Student: The target is a DUF3575 domain-containing protein from a Bacteroidales bacterium.

Target sequence: MKKYIKRLFVGITLCSLMAMGAEGSLKAQDLALSTNMLSYLNLGTMSGNVSWGFSRHLSAEAAFRYNPFVFKGREGVADQMQSKQRTASLGMRFWPWHIHSGWWLHGKAQYQEFNIGGLTEAMTREGDRVGVGLTAGYTYMLSPHFNIEAGLGMWAGREWFTIYECPVCGKITDNGKKTFFLPDDILLGLVYVF

Starting binder sequence: SKALLIILFLEEYEAMMRTLMPLDRELDRRDRAFERRERERERERRRRGEDTEEARERARERRREFGFEMFKMAHEVMQPHERKLIILLILILN

This is the structural model for those sequences.
């Protein structure tokens, strides 16, 4: 089952890229790459986003966040600490003025694998989240090719979780599934527009 | 007093909204004019058989420079209002 989901996601992504390339030159000219500089404050979380503007007011967005890091825990809390995640999203941005400038509203579908523990207490929470998100922000143009953007958002959906006593033990204290409503990351991004 | 600050905030917000409507119309007018000119250039390139990748790249660069120029114009018009509103809000919340 998980193999088919990964193959389907890759296939959808490849088809989308091929469709974008098969259109005229107008669609290729509005490609942008960005990263969220604040994500590194979340224990070294790396992030990337690819944006394709296919009209004056709309862009397609694909984003990924990744944190595989484990750190030495704090005395009296736990042996290690981590904020691991693998997060992928696909969505659309609406730009009231013009693509890649000014205010924007972003709707997305997002999937996240997470493992967070050892930060303020030994309890570790891991699991999967799938949901939809809404983010609003502003993009300031520094030059024709470089932008800075900022944004805030939230997302909601379903979570399947397991809770452990500590980051290194296998003792489960709780598990289940629930509906969640959570803030998304705070965005302060550097953007390059091709 | 806080009542005075709130009144000033509301007055500046109204002034900002009065500025926003003509700005939006002007941005749309300029965007449509730019798109018209770019379509005419594209038709001429195709008619002459000169639709090269280099020509398409130059068109993309013109579009980005136009976008930046439009952003600068909008920023210059709206920034004073946004600055005043932020200052007034800070004073009200203190």
């Amino acid at each position: 089952m998980k193999k088919y989901i990964k193959r389907l996601f890759v296939g959808i992504t490849l088809c989308s890229l091929m469709a974008m390339g098969a259109e005229g030159s107008l669609k290729a000219q509005d490609l942008a790459l960005s990263t969220n500089m604040l994500s590194y404050l979340n224990l070294g979380t790396m992030s990337g986003n690819v944006s394709w503007g296919f009209s004056r007011h709309l862009s397609a967005e694909a984003a990924f966040r990744y944190n595989p890091f484990v750190f030495k825990g704090r005395e009296g809390v736990a042996d290690q600490m981590q904020s691991k995640q693998r997060t992928a999203s696909l969505g659309m941005r609406f730009w009231p003025w013009h693509i890649h400038s000014g205010w924007w509203l972003h709707g997305k579908a997002q999937y996240q694998e997470f493992n967070i523990g050892g930060l303020t207490e030994a309890m570790t929470r891991e699991g999967d989240r799938v949901g939809v998100g809404l983010t609003a922000g502003y993009t300031y143009m520094l030059s024709p090719h470089f932008n800075i953007e900022a944004g805030l958002g939230m997302w909601a959906g379903r979570e399947w979780f397991t809770i452990y006593e500590c980051p290194v033990c296998g003792k489960i204290t709780d598990n289940g599934k629930k509906t969640f409503f959570l803030p998304d990351d705070i965005l302060l991004g550097l953007v390059y527009v091709f | 007093s806080k009542a005075l600050l709130i009144i000033l905030f509301l007055e500046e917000y109204e002034a900002m909204m009065r500025t926003l409507m003509p700005l939006d119309r002007e941005l749309d007018r300029r965007d449509r004019a730019f798109e018209r000119r770019e379509r005419e250039r594209e038709r001429e390139r195709r008619r002459r058989g000169e639709d090269t990748e280099e020509a398409r790249e130059r068109a993309r660069e013109r579009r980005r420079e136009f976008g930046f120029e439009m952003f600068k114009m909008a920023h210059e018009v709206m920034q004073p209002h946004e600055r005043k509103l932020i200052i007034l809000l800070i004073l009200i919340l203190n």

Tutor: All structures and binding outcomes here are computational estimates, and none has been measured.

Student: What happens on changing the binder's phenylalanine 71 to valine, in its second helix?

Tutor: Computed binding goes down. Valine replaces a broad aromatic ring with a short, branched side chain, but neither design can be placed reliably on the target, so no particular contact explains the drop. The starting design remains our reference, the best so far.

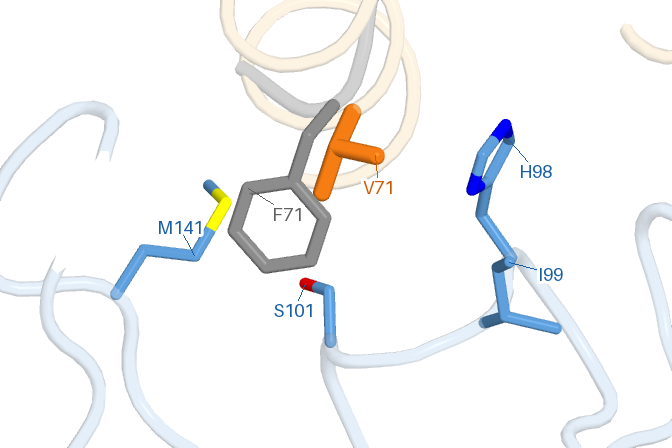
Phenylalanine 71 to valine near target His98, Ser101 and Met141, with the old binder overlaid on the new pose; the old side chain is gray, the new one orange and target residues blue. These views use one predicted model apiece and draw its polar contacts as dashes; the text goes by what most predictions agree on, which may be fewer bonds.

Student: And phenylalanine 71 to methionine?

Tutor: This variant also scores below the reference. Methionine is longer and more flexible than valine, yet the binder's position stays uncertain and the cause cannot be traced.

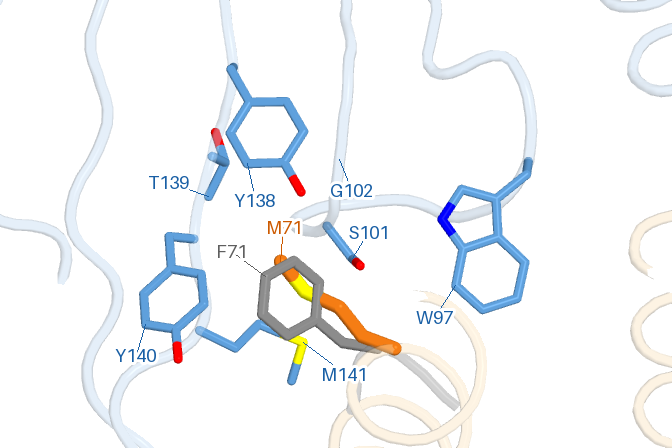
Phenylalanine 71 to methionine, overlaid on the new pose near target Trp97, Tyr140 and Met141.

Student: What about glutamate 61 to glutamine, earlier in that helix?

Tutor: It is expected to hurt. The substitution removes a negative charge while keeping nearly the same shape. Without a trustworthy complex, we cannot say what that charge is doing.

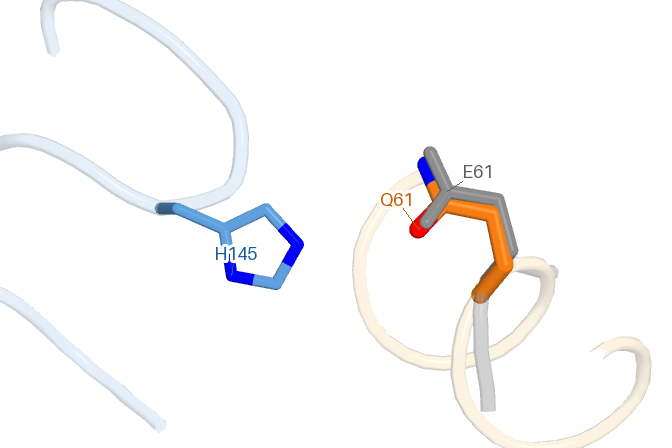
Glutamate 61 to glutamine, overlaid on the new pose near target His145.

Student: How does phenylalanine 71 to leucine fare?

Tutor: It is inferior by the score, and the placement is again unreliable. Valine, methionine and leucine are all hydrophobic but lack a ring, which hints that aromatic shape matters here. Phe71 stays.

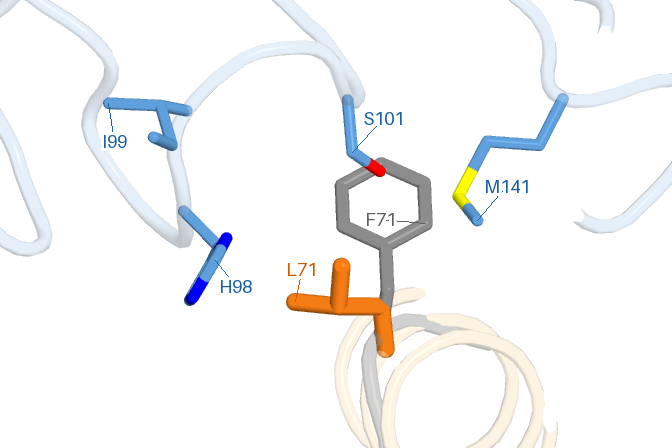
Phenylalanine 71 to leucine, overlaid on the new pose near target His98 and Met141.

Student: In the first helix, what does aspartate 31 to tyrosine do?

Tutor: Computed binding goes up sharply. The binder now has a well-defined position, with Tyr31 resting against the target's loop residues Arg56 and His98. A tyrosine ring offers a broad face to the flat ends of arginine and histidine, which plausibly anchors the helix in a way the small aspartate cannot. This variant becomes the reference.

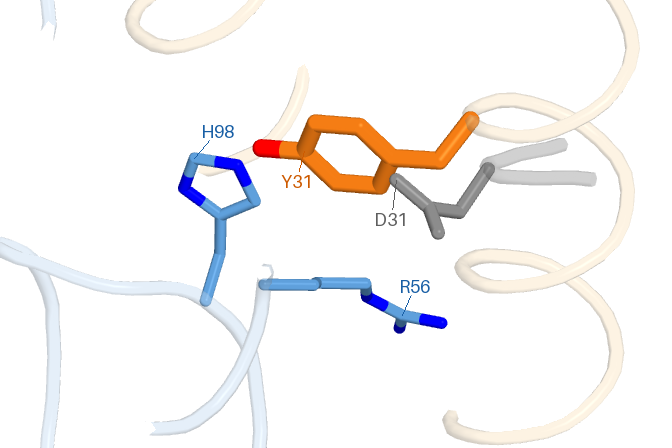
Aspartate 31 to tyrosine, beside target Arg56 and His98.

Student: What comes of arginine 83 to lysine, in the second helix?

Tutor: The score is essentially unchanged. Both residues are positively charged and neither keeps a consistent contact with the target, so there seems little to gain or lose. The reference keeps Arg83.

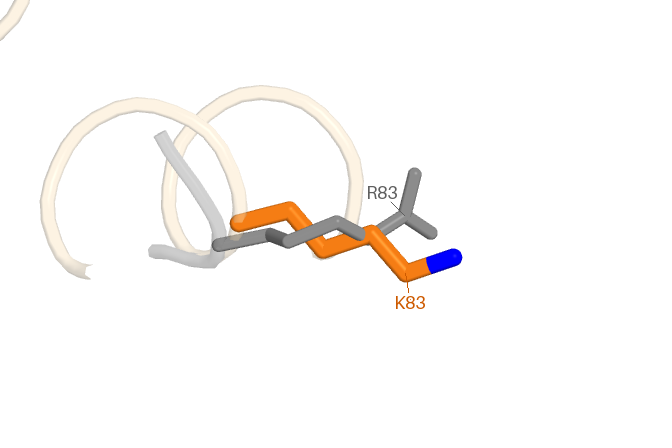
Arginine 83 to lysine, with no target residue close enough to draw.

Student: And proline 22 to lysine, in the first helix?

Tutor: That is expected to help. Neither side chain engages the target steadily, but contacts change elsewhere. The binder's Asp24 gains a salt bridge to target Arg56, its Arg64 meets target Phe194, and its Phe71 meets target Trp97, while Tyr31 loses touch with Arg56.

Proline lacks the backbone hydrogen a helix needs for regular hydrogen bonding, so replacing it may let the helix present its neighbors better. Lys22 joins Tyr31 in the new reference.

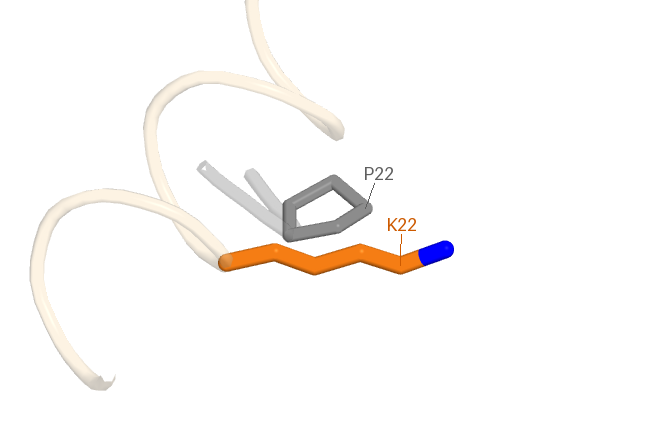
Proline 22 to lysine, with no target residue near enough to show.

Student: What is the effect of tyrosine 31 to arginine?

Tutor: The variant scores far below the reference. Tyr31 lies against target His98, whereas with arginine the binder has no dependable placement. Losing the ring is a likely cause, and a positive charge near target Arg56 may add repulsion.

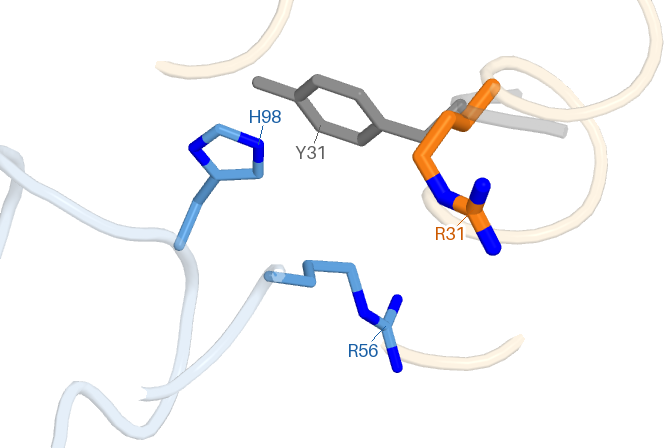
Tyrosine 31 to arginine, with target Arg56 and His98.

Student: And tyrosine 31 to lysine?

Tutor: Computed binding falls steeply here too, and the docking again becomes uncertain. Lysine's slender, charged chain probably cannot replace the surface that tyrosine presents to target His98.

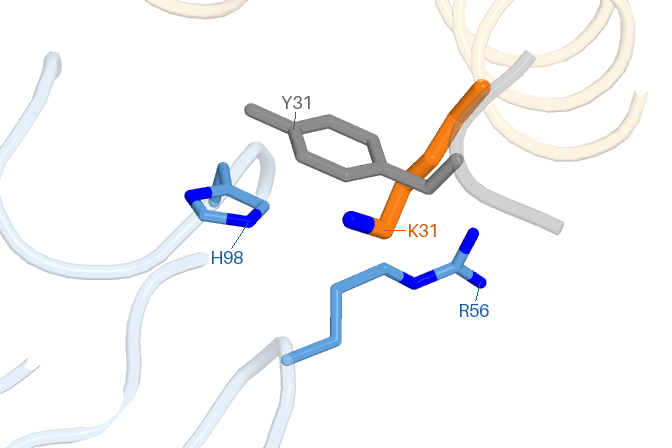
Tyrosine 31 to lysine, with target Arg56 and His98.

Student: How about aspartate 24 to lysine, on the same helix?

Tutor: It is expected to hurt a great deal. Asp24 forms a salt bridge with target Arg56 and a hydrogen bond with target His57, while Lys24 only grazes target Pro96. Reversing the charge removes an attraction to the arginine and probably disturbs the wider fit.

The binder's Arg64, Met78 and Glu82 lose their packing against target Phe194, Trp97 and Trp103, respectively. New contacts from its Leu20 to target Trp97 and its Tyr31 to target Arg56 do not compensate.

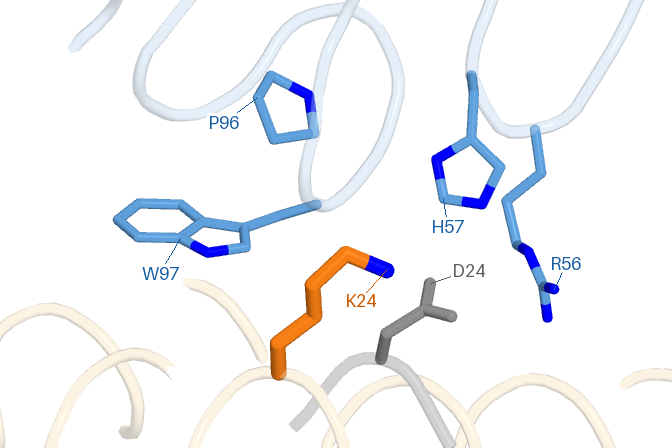
Aspartate 24 to lysine, among target Arg56, His57, Pro96 and Trp97.

Student: What does histidine 75 to valine do in the second helix?

Tutor: It is far inferior by the score. His75 makes a hydrogen bond to Tyr138 on a target strand, and with valine the complex is no longer predicted reliably. Valine's side chain cannot make that bond and also suits helices poorly, so either could contribute.

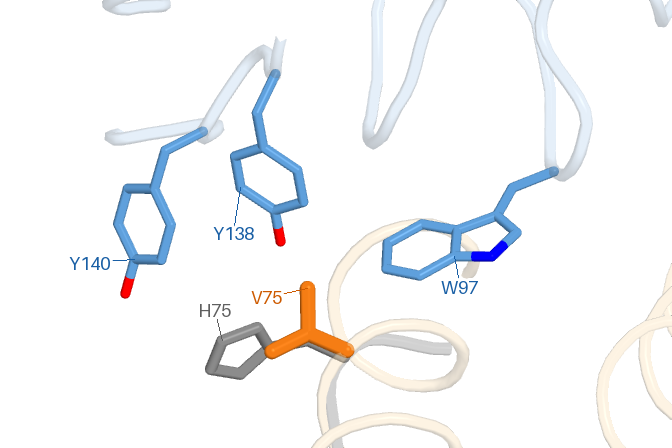
Histidine 75 to valine, laid onto the earlier pose near target Trp97, Tyr138 and Tyr140.

Student: What about phenylalanine 71 to methionine again, now with Tyr31 and Lys22 present?

Tutor: Computed binding drops a long way. Phe71 nestles among target Trp97, Ser101, Tyr140 and Met141, whereas Met71 meets target His98 and His100 and the binder shifts. Its Glu61 loses packing with target His145, and its Arg64 loses both a salt bridge to target Asp30 and contact with Pro144.

The binder's Leu20 and Tyr31 pick up target Trp97 and Arg56, respectively, without rescuing it. A rigid ring seems to hold this site better than a flexible chain, consistent with the earlier substitutions here.

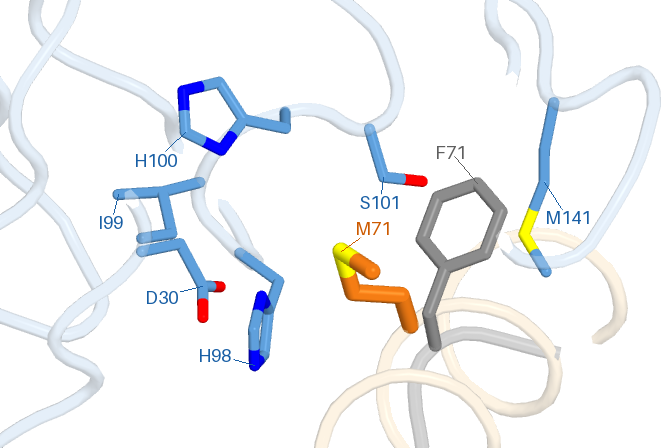
Phenylalanine 71 to methionine, overlaid on the new pose near target His98, His100 and Met141.

Student: How does histidine 75 to methionine compare with the reference?

Tutor: It scores far below, with no clear binding arrangement in place of the one that has His75 bonded to target Tyr138. Methionine is comfortable in helices, so helix preference alone cannot explain both results at this position. The common loss is histidine's polar ring.

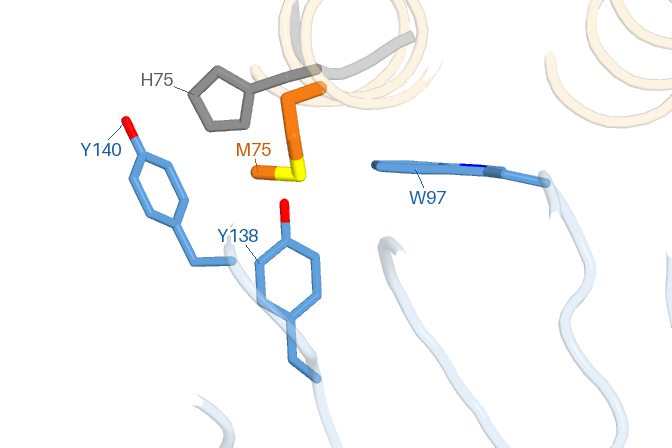
Histidine 75 to methionine, laid onto the earlier pose near target Trp97, Tyr138 and Tyr140.

Student: What happens with tyrosine 31 to glutamate?

Tutor: It is expected to hurt badly. The ring against target His98 is gone and the binder's placement becomes doubtful. Although an acid might attract target Arg56, both charge signs fare poorly here, suggesting that shape matters more than charge.

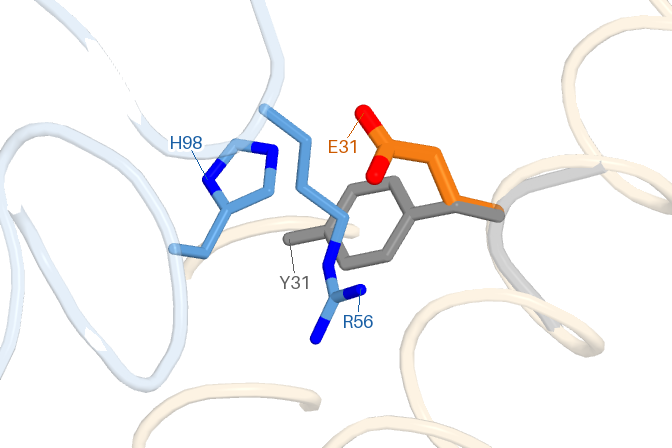
Tyrosine 31 to glutamate, with target Arg56 and His98.

Student: And methionine 78 to leucine, in the second helix?

Tutor: Computed binding goes down heavily. Both side chains sit against target Trp97, but the binder loses Asp24's salt bridge to target Arg56 and Glu82's packing against target Trp103, while Tyr31 regains Arg56. Perhaps branched leucine fits the tryptophan differently and nudges the binder, though the local contact alone does not explain so large a drop.

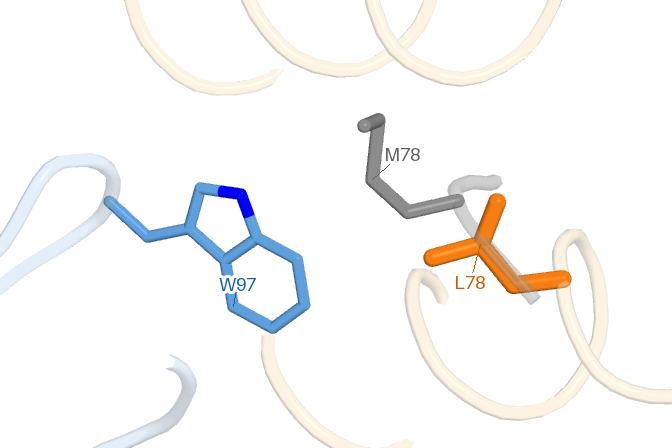
Methionine 78 to leucine, beside target Trp97.

Student: One helical turn along, what about glutamate 82 to lysine?

Tutor: This is much inferior by the score. Glu82 lies against Trp103 on a target strand and hydrogen-bonds to it, while Lys82 merely brushes target Tyr138. The binder's Phe71 and Met78 also lose their packing against target Trp97. Glutamate can accept a hydrogen bond from tryptophan's ring NH and lysine cannot, which may loosen this stretch of helix.

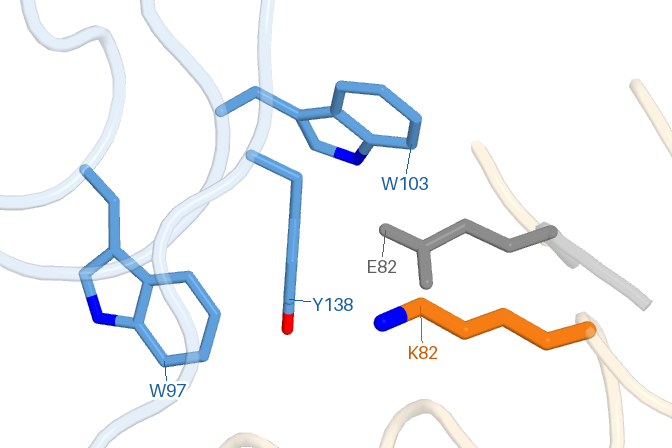
Glutamate 82 to lysine, near target Trp97, Trp103 and Tyr138.

Student: What is the result of tyrosine 31 to methionine?

Tutor: The variant scores far below the reference. Met31 still reaches target His98, so the list of contacts does not account for the loss. Taken with the other residues at this position, it suggests that tyrosine's flat ring, possibly with its hydroxyl, supplies something a flexible hydrophobic chain does not.

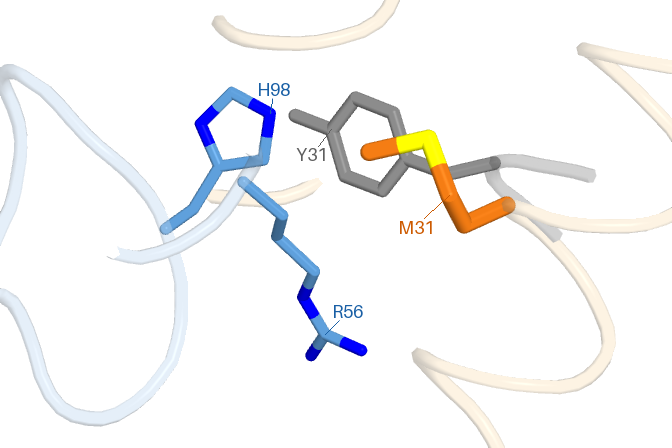
Tyrosine 31 to methionine, with target Arg56 and His98.

Student: And leucine 20 to phenylalanine, in the first helix?

Tutor: Computed binding goes up. Leu20 only skims target Trp97, whereas Phe20 settles against both Pro96 and Trp97 in that loop. Aromatic rings pair well with proline and tryptophan, so fuller coverage is the likely benefit. The binder's Tyr31 also regains target Arg56, although that contact appears in lower-scoring variants too. Phe20 is carried forward.

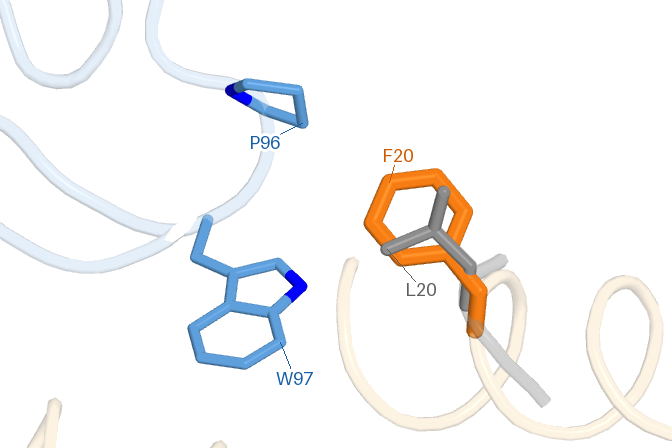
Leucine 20 to phenylalanine, beside target Pro96 and Trp97.

Student: Which design is best overall?

Tutor: The one combining aspartate 31 to tyrosine, proline 22 to lysine and leucine 20 to phenylalanine. It scores far above the starting design, and its interface is predicted with confidence.

Final binder sequence: SKALLIILFLEEYEAMMRTFMKLDRELDRRYRAFERRERERERERRRRGEDTEEARERARERRREFGFEMFKMAHEVMQPHERKLIILLILILN

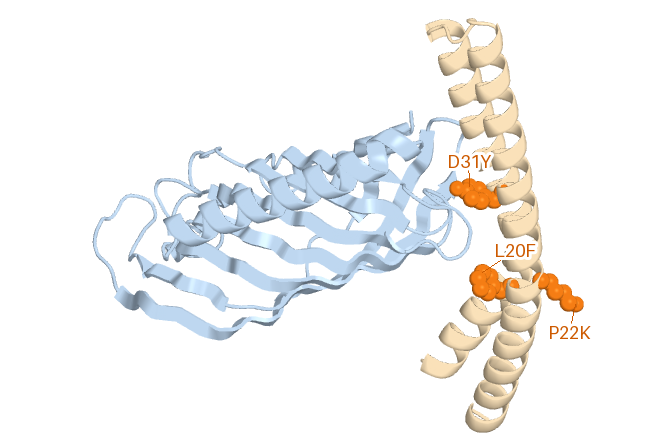
The final complex, with the target pale blue, the binder pale orange and side chains that differ from the start as orange spheres.

Student: What does this target want from a binder?

Tutor: The predictions favor hydrophobic cover around target Trp97, supplied by the binder's Phe20, Leu27, Phe71, Ala74 and Met78. Aromatic rings are preferred at 20 and 71, and methionine over leucine at 78. They also favor tyrosine at 31 and an acid at 24, both meeting target Arg56 in the final model, where the binder's Asp28 adds another salt bridge.

Along the second helix, they favor histidine at 75, which ends up against target Tyr140, and a hydrogen-bond acceptor such as glutamate at 82 for target Trp103. The binder's Glu61 bonds to target His145, its Arg64 pairs with target Asp30, and its Phe68 covers target Met141 through Pro144, though the last two are untested by substitution.

The predictions argue against proline at 22, lysine at 24 or 82, glutamine at 61, and giving up the rings at 31, 71 or 75, even for another hydrophobic side chain.